The target, a bacterial polymerase beta nucleotidyltransferase domain-containing protein: MNERRKKPLKVSIELNNRKKLLNQELKRYIRLLTKHGSPEKLILFGTLAQGELHEWSDIDLVVVEKSDLPFYQRLRKIRELIQPQVGLDIVVYTPEEFDQLQARSPFFREEIITKGKIIYEQSK

The starting nanobody: QLQLVESGGGLVQAGGSMRLSCAASGTGTVQLMGWHRQAPGKQRELVAKIIKGSTSYDDSVKGRFTISRDNTKNTVYLQMNSLKVEDTAVYYCAAFVMERIRGDYWGQGTQVTVSS

In silico complex, binder last:
């Protein structure tokens, strides 16, 4: 009784297709966000950042960008711009909010700062 | 505002099992949920956490405790098997909400007592 070969191959193909779709979506988001805004930083976190993909994997993204908009309006504006085709957890923090979270939240430091990957950073 | 409501604690004999639950209510997407514990005279320590299906455990509980999450109910569970007297502690539910500048949220805690 050997069941590994049948199940792992089919699952591996579906995971590879998922990885490709997520990477294509992520590249598209970076292009749109940098073209239509002035983000200081984009940070990928979660399973995609750690290379641990599942068939349900989504994109988890932090945007650091100066904004005068209330938090929920920033989220709405960004989602209307990029119109995600995959599951997406995205937030926009101002630089001040980002610094405050880094200072006060152990979760934020570990999962976003330490384990996250900066995928875009504005030169200055 | 976010509220965390813990349940499931109590008294159990060593070698036994217990399941803790923590339901999150309020606004915002909860990205991380997890459990910490604080034994008498000790500092609060992380026990287990879950973010988007990825789990992490303290070495002292690996293989005995399992964290899981029901996203439809915004509820996290801690299944504790093969309990030991040293697992006696107040267990605290914790959550992180990225949509809130405050970040971390904590429950009031539930007592777990493991008797020999």
């Amino acid at each position: 009784m050997n069941e590994r070969r049948k199940k792992p191959l089919k699952v591996s193909i579906e995971l590879n297709n998922r990885k490709k779709l997520l990477n294509q979506e992520l590249k598209r988001y970076i292009r749109l966000l940098t073209k239509h805004g002035s983000p200081e930083k984009l940070i990928l976190f979660g399973t995609l950042a750690q290379g641990e993909l599942h068939e349900w994997s989504d994109i988890d993204l932090v945007v650091v960008e100066k904004s005068d908009l209330p938090f929920y309006q920033r989220l709405r504006k960004i989602r209307e711009l990029i119109q995600p085709q995959v599951g997406l957890d995205i937030v926009v923090y101002t630089p001040e909010e980002f610094d405050q979270l880094q200072a006060r939240s152990p979760f934020f430091r570990e999962e976003i700062i330490t384990k996250g990957k900066i995928i875009y950073e504005q030169s200055k | 505002q976010l509220q965390l409501v813990e349940s499931g604690g109590g008294l159990v004999q060593a070698g036994g099992s217990m399941r803790l639950s923590c339901a999150a209510s309020g606004t915002g997407t909860v990205q991380l949920m997890g459990w910490h514990r604080q034994a008498p005279g000790k500092q609060r320590e992380l026990v287990a956490k879950i973010i988007k299906g990825s789990t992490s455990y303290d070495d002292s509980v690996k293989g005995r405790f399992t964290i899981s999450r029901d996203n439809t109910k915004n509820t996290v569970y801690l299944q504790m098997n093969s309990l030991k007297v040293e697992d006696t502690a107040v267990y605290y539910c914790a959550a992180f909400v990225m949509e809130r500048i405050r970040g971390d949220y904590w429950g009031q805690g539930t007592q777990v007592t493991v008797s020999s």

The site combined a hydrophobic surface, including target F45, F71, L101 and F107, with two acidic patches. The binder's CDR3 covered much of that surface, joined by L32 from CDR1 and I51 from CDR2. Binder K49 formed salt bridges with target E110 and E111, and binder K52 with target D60 and D89. Numbering is sequential along each chain, with no antibody scheme applied. All structures and binding changes were computed, not measured.

## Design 1: R100T

The R100T variant was predicted to keep its affinity, so the start remained the running best. In CDR3, arginine had only grazed target L101, and threonine merely brushed target F71 and Y93. Neither seemed to contribute much.

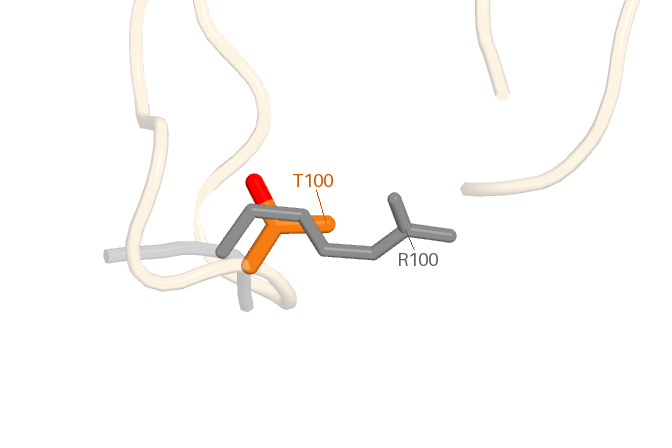
R100T, with no target residue near enough to draw; close-ups show old side chains in gray, new ones in orange and target residues in blue. The close-ups each come from a single predicted structure, whose polar contacts are dashed; the text follows the consensus of the predictions, so the two can differ.

## Design 2: I101V

I101V made no appreciable difference to modelled binding and was not kept. Like isoleucine, this CDR3 valine lay against target E97 and L101 and formed a backbone hydrogen bond to target R104. An added contact with target Y93 brought no evident benefit.

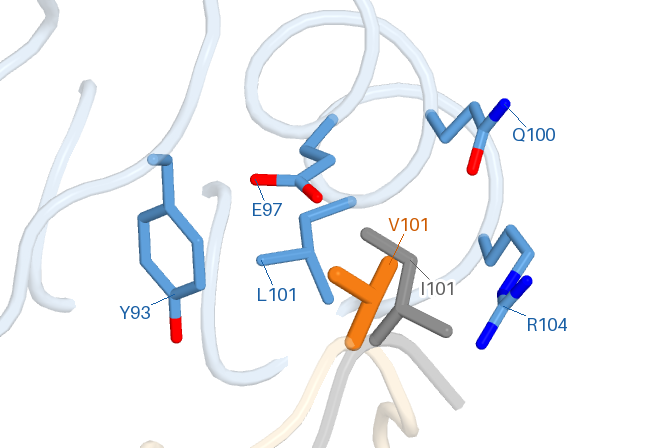
I101V among target Y93, E97, Q100, L101 and R104.

## Design 3: M98S

Once M98S was introduced, the nanobody became a weaker binder in the prediction, and the mutation was dropped. The CDR3 methionine had rested on target F45 and V91, its backbone hydrogen-bonded to target Y93. The variant could not be placed reliably, but a small polar residue may suit these hydrophobic surroundings poorly.

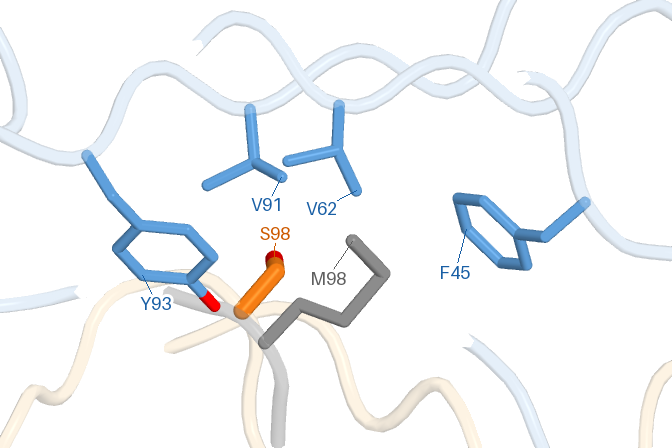
M98S beside target F45, V62, V91 and Y93.

## Design 4: I101Y

The I101Y variant held its computed affinity, leaving the running best unchanged. Tyrosine retained target E97 and L101 and reached target F71, while binder E99 picked up target Y72. The backbone bond to target R104 disappeared, so gains and losses may have cancelled.

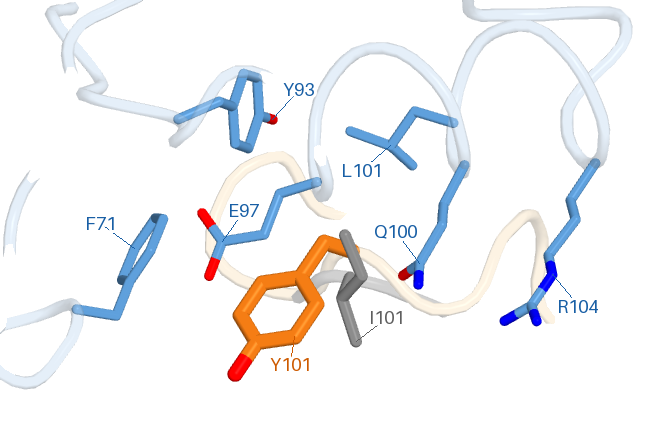
I101Y with target F71, Y93, E97, Q100, L101 and R104.

## Design 5: L32I

L32I greatly improved predicted binding and gave a new running best. Both isomers sat against target F107 and E111, but binder K49 now also packed against those two residues. Branching at the beta carbon may have seated CDR1 and the lysine better on this target helix.

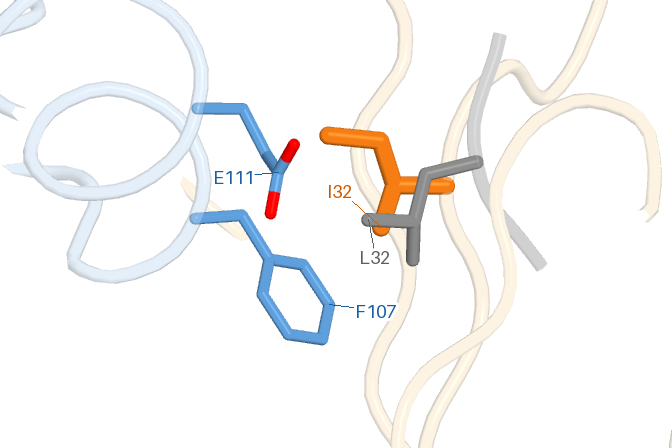
L32I against target F107 and E111.

## Design 6: G103S

With G103S added, the nanobody was predicted to bind far more weakly than the running best. The CDR3 glycine had skimmed target L101, R104 and S105; serine skimmed only the first. Binder M98 gained target D89 and I90, but binder I101 lost its backbone bond to target R104, and binder K49 and F96 lost their packing against target E111 and S105, respectively. Even a small side chain apparently displaced the loop.

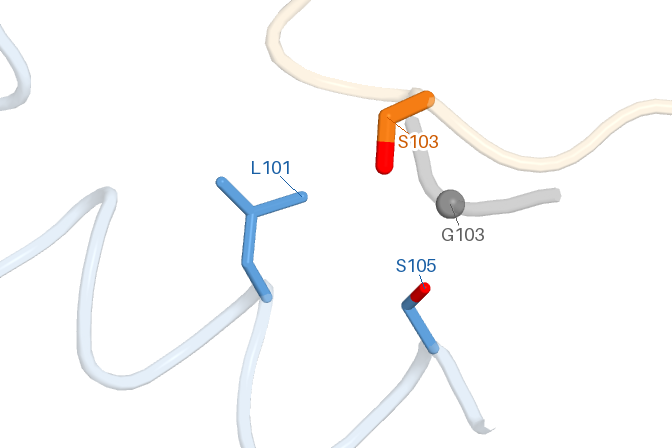
G103S near target L101 and S105, with the old binder laid onto the new pose.

## Design 7: G103Y

The G103Y variant lost much of its predicted affinity, so glycine stayed. No dependable structure emerged, though a ring would plausibly be hard to fit where glycine had passed close to target R104 and S105.

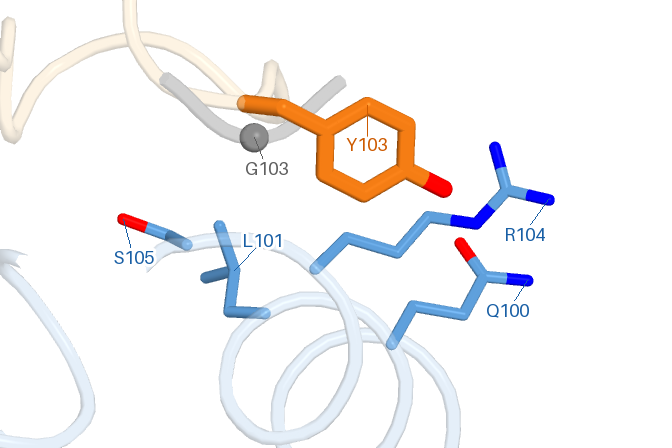
G103Y beside target Q100, L101, R104 and S105.

## Design 8: M98P

M98P improved computed binding and joined L32I in the running best. Proline gave up methionine's packing with target F45 and V91 but kept the backbone bond to target Y93. Binder E99 gained a hydrogen bond to target Y72, and binder K52 and I101 gained packing against target D89 and Q100, respectively. Proline restricts the backbone and may have organized CDR3, a compensation serine could not offer.

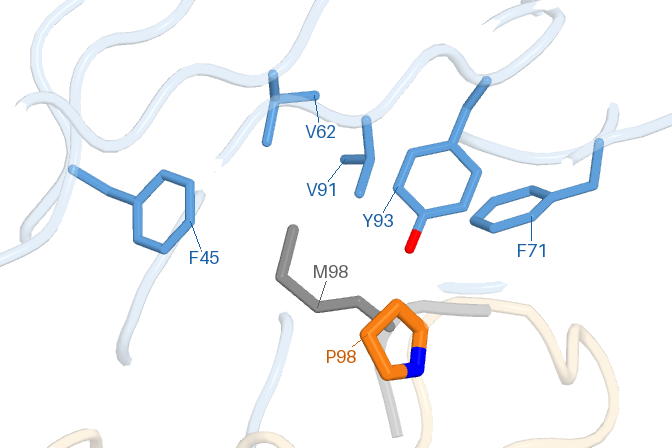
M98P among target F45, V62, F71, V91 and Y93.

## Design 9: F96N

Once F96N was introduced, the modelled binder became far weaker. The CDR3 phenylalanine had nestled among target L101, S105, F107 and F108. Asparagine hydrogen-bonded to target S105 and still met F107, but one polar bond seemed poor payment for the lost hydrophobic contact.

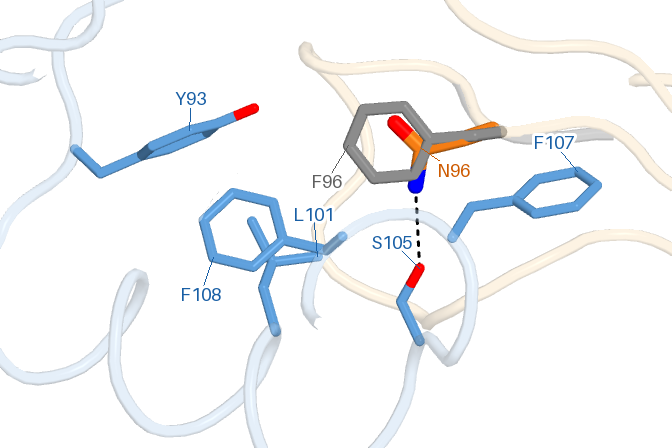
F96N with target Y93, L101, S105, F107 and F108.

## Design 10: E99Y

The E99Y variant suffered a large predicted loss of affinity. The CDR3 glutamate had lain along target F71 and Y72, hydrogen-bonding to the latter, whereas tyrosine kept only F71. Aromatic as this patch was, it appeared to prefer a carboxylate, which readily accepts a bond from a tyrosine hydroxyl.

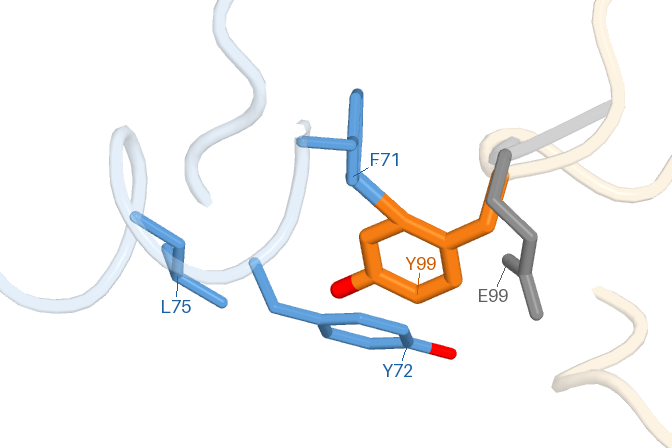
E99Y beside target F71, Y72 and L75.

## Design 11: D104S

D104S severely impaired modelled binding. The CDR3 aspartate had packed against target S105 and F107, hydrogen-bonding to the serine and to the phenylalanine's backbone. The variant's placement was uncertain, but its shorter, neutral side chain probably could not make both bonds at the start of this target helix.

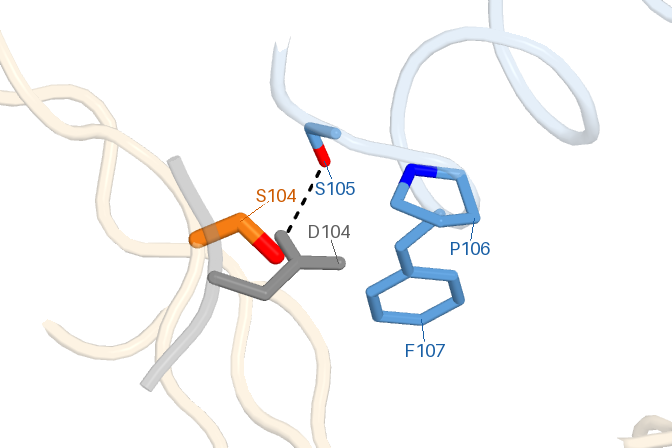
D104S near target S105, P106 and F107.

## Design 12: F96V

With F96V, the nanobody was expected to be a much weaker binder, and its contacts could not be assigned with confidence. Valine is nonpolar, so the result suggested that spanning target L101, F107 and F108 also took the size and shape of the ring.

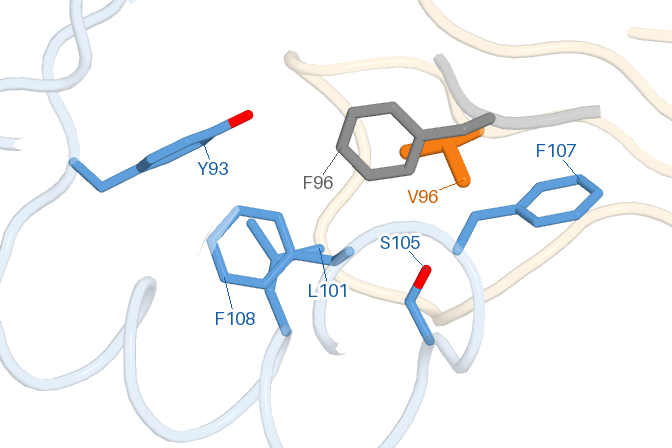
F96V among target Y93, L101, S105, F107 and F108.

## Design 13: G103P

The G103P variant fell far below the running best in computed affinity. Proline pressed against target R104, which glycine had only brushed, yet binder I101 lost its backbone bond to that residue. As with serine, the loop seemed to miss glycine's small size or backbone freedom.

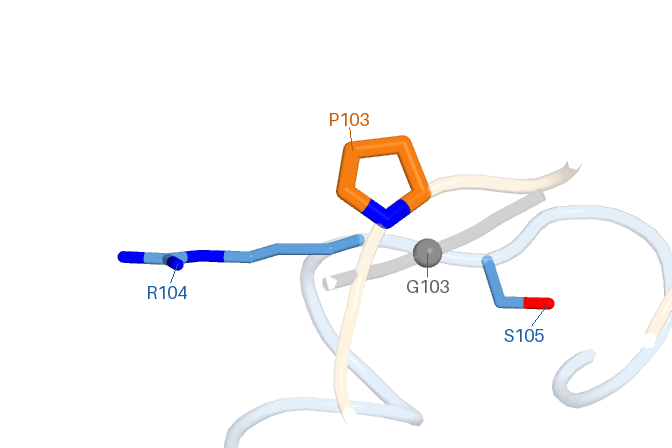
G103P against target R104 and S105.

## Design 14: E99F

E99F was predicted to impair binding sharply. There was no trustworthy pose to inspect, but phenylalanine cannot reproduce glutamate's hydrogen bond to target Y72, the bond that tyrosine had also forfeited.

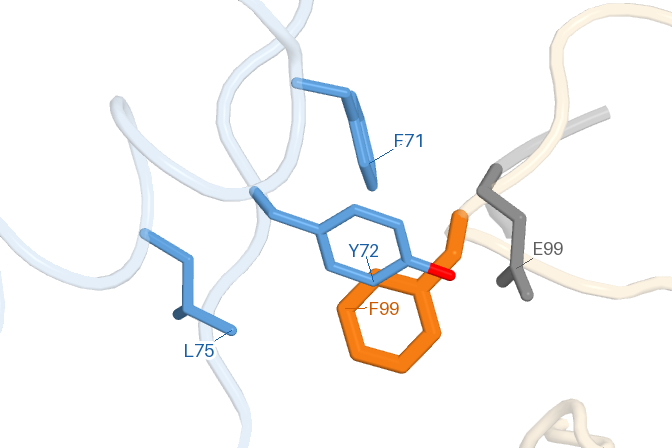
E99F with target F71, Y72 and L75.

## Design 15: D104L

Once D104L was introduced, predicted binding became far weaker, and L32I/M98P remained the running best. The bound geometry was unresolved. Leucine roughly resembles aspartate in shape, which pointed to the polar bonds with target S105 and F107 as the likely loss.

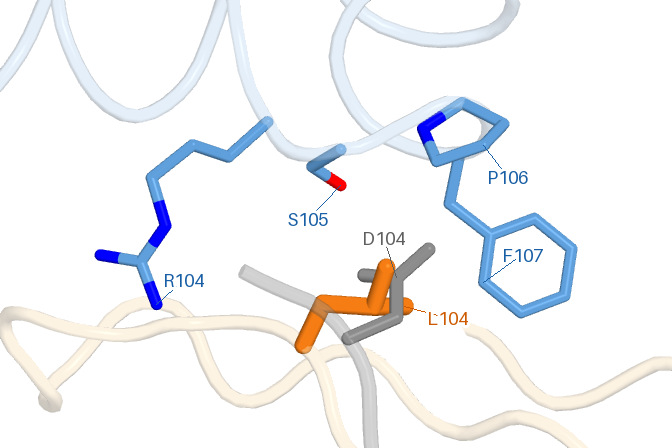
D104L beside target R104, S105, P106 and F107.

## Design 16: I101F

The I101F variant kept about the same modelled affinity and was not carried forward. Phenylalanine held target Y93, E97 and L101 and added F71, while giving up target Q100 and the backbone bond to target R104. As with tyrosine, the ring's reach may have offset that bond.

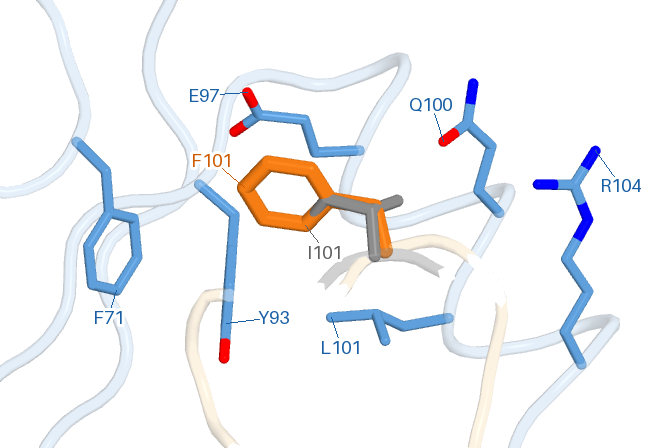
I101F among target F71, Y93, E97, Q100, L101 and R104.

## Design 17: Q31L

Q31L improved predicted binding and was kept. In CDR1, glutamine had scarcely reached target F45, whereas leucine packed against it, and binder K49 gained packing with target E110. A nonpolar side chain presumably made a better partner for that ring, which had lost its contact with binder M98.

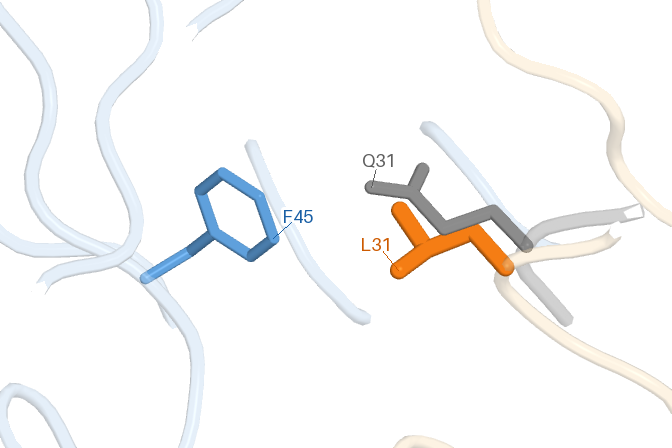
Q31L against target F45.

## What the target wants from a binder

The best design, Q31L/L32I/M98P, had a confidently modelled interface and was predicted to bind far better than the start: QLQLVESGGGLVQAGGSMRLSCAASGTGTVLIMGWHRQAPGKQRELVAKIIKGSTSYDDSVKGRFTISRDNTKNTVYLQMNSLKVEDTAVYYCAAFVPERIRGDYWGQGTQVTVSS

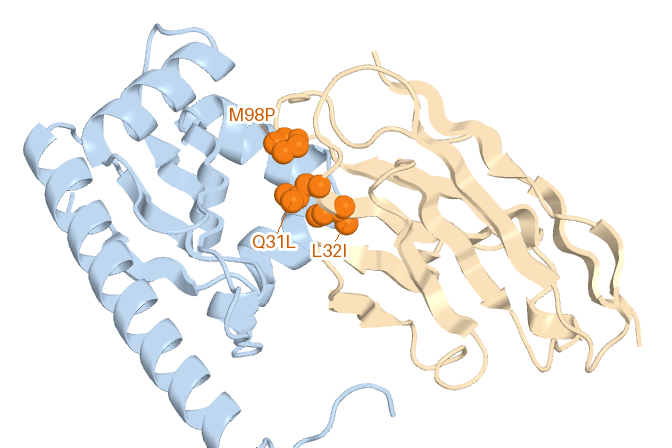
The whole final complex, with the target in pale blue, the binder in pale orange and the mutated side chains as orange spheres.

The predictions favored a CDR3 that kept four residues: F96, an aromatic ring for target L101, F107 and F108; E99, a hydrogen-bond acceptor for target Y72; D104, a carboxylate for target S105 and the F107 backbone; and G103, where the loop ran close to the target. They strongly disfavored smaller side chains at binder position 96, aromatics at 99, serine or leucine at 104, and every replacement tried at 103.

Around that core, they favored binder L31 on target F45, binder I32 on target F107 and E111, and proline at binder position 98, where serine did worse than methionine. Binder position 100 tolerated threonine, and 101 accepted aliphatic or aromatic residues. Binder K49 and K52 still paired with the acidic patches in the final model, though no mutation tested their importance.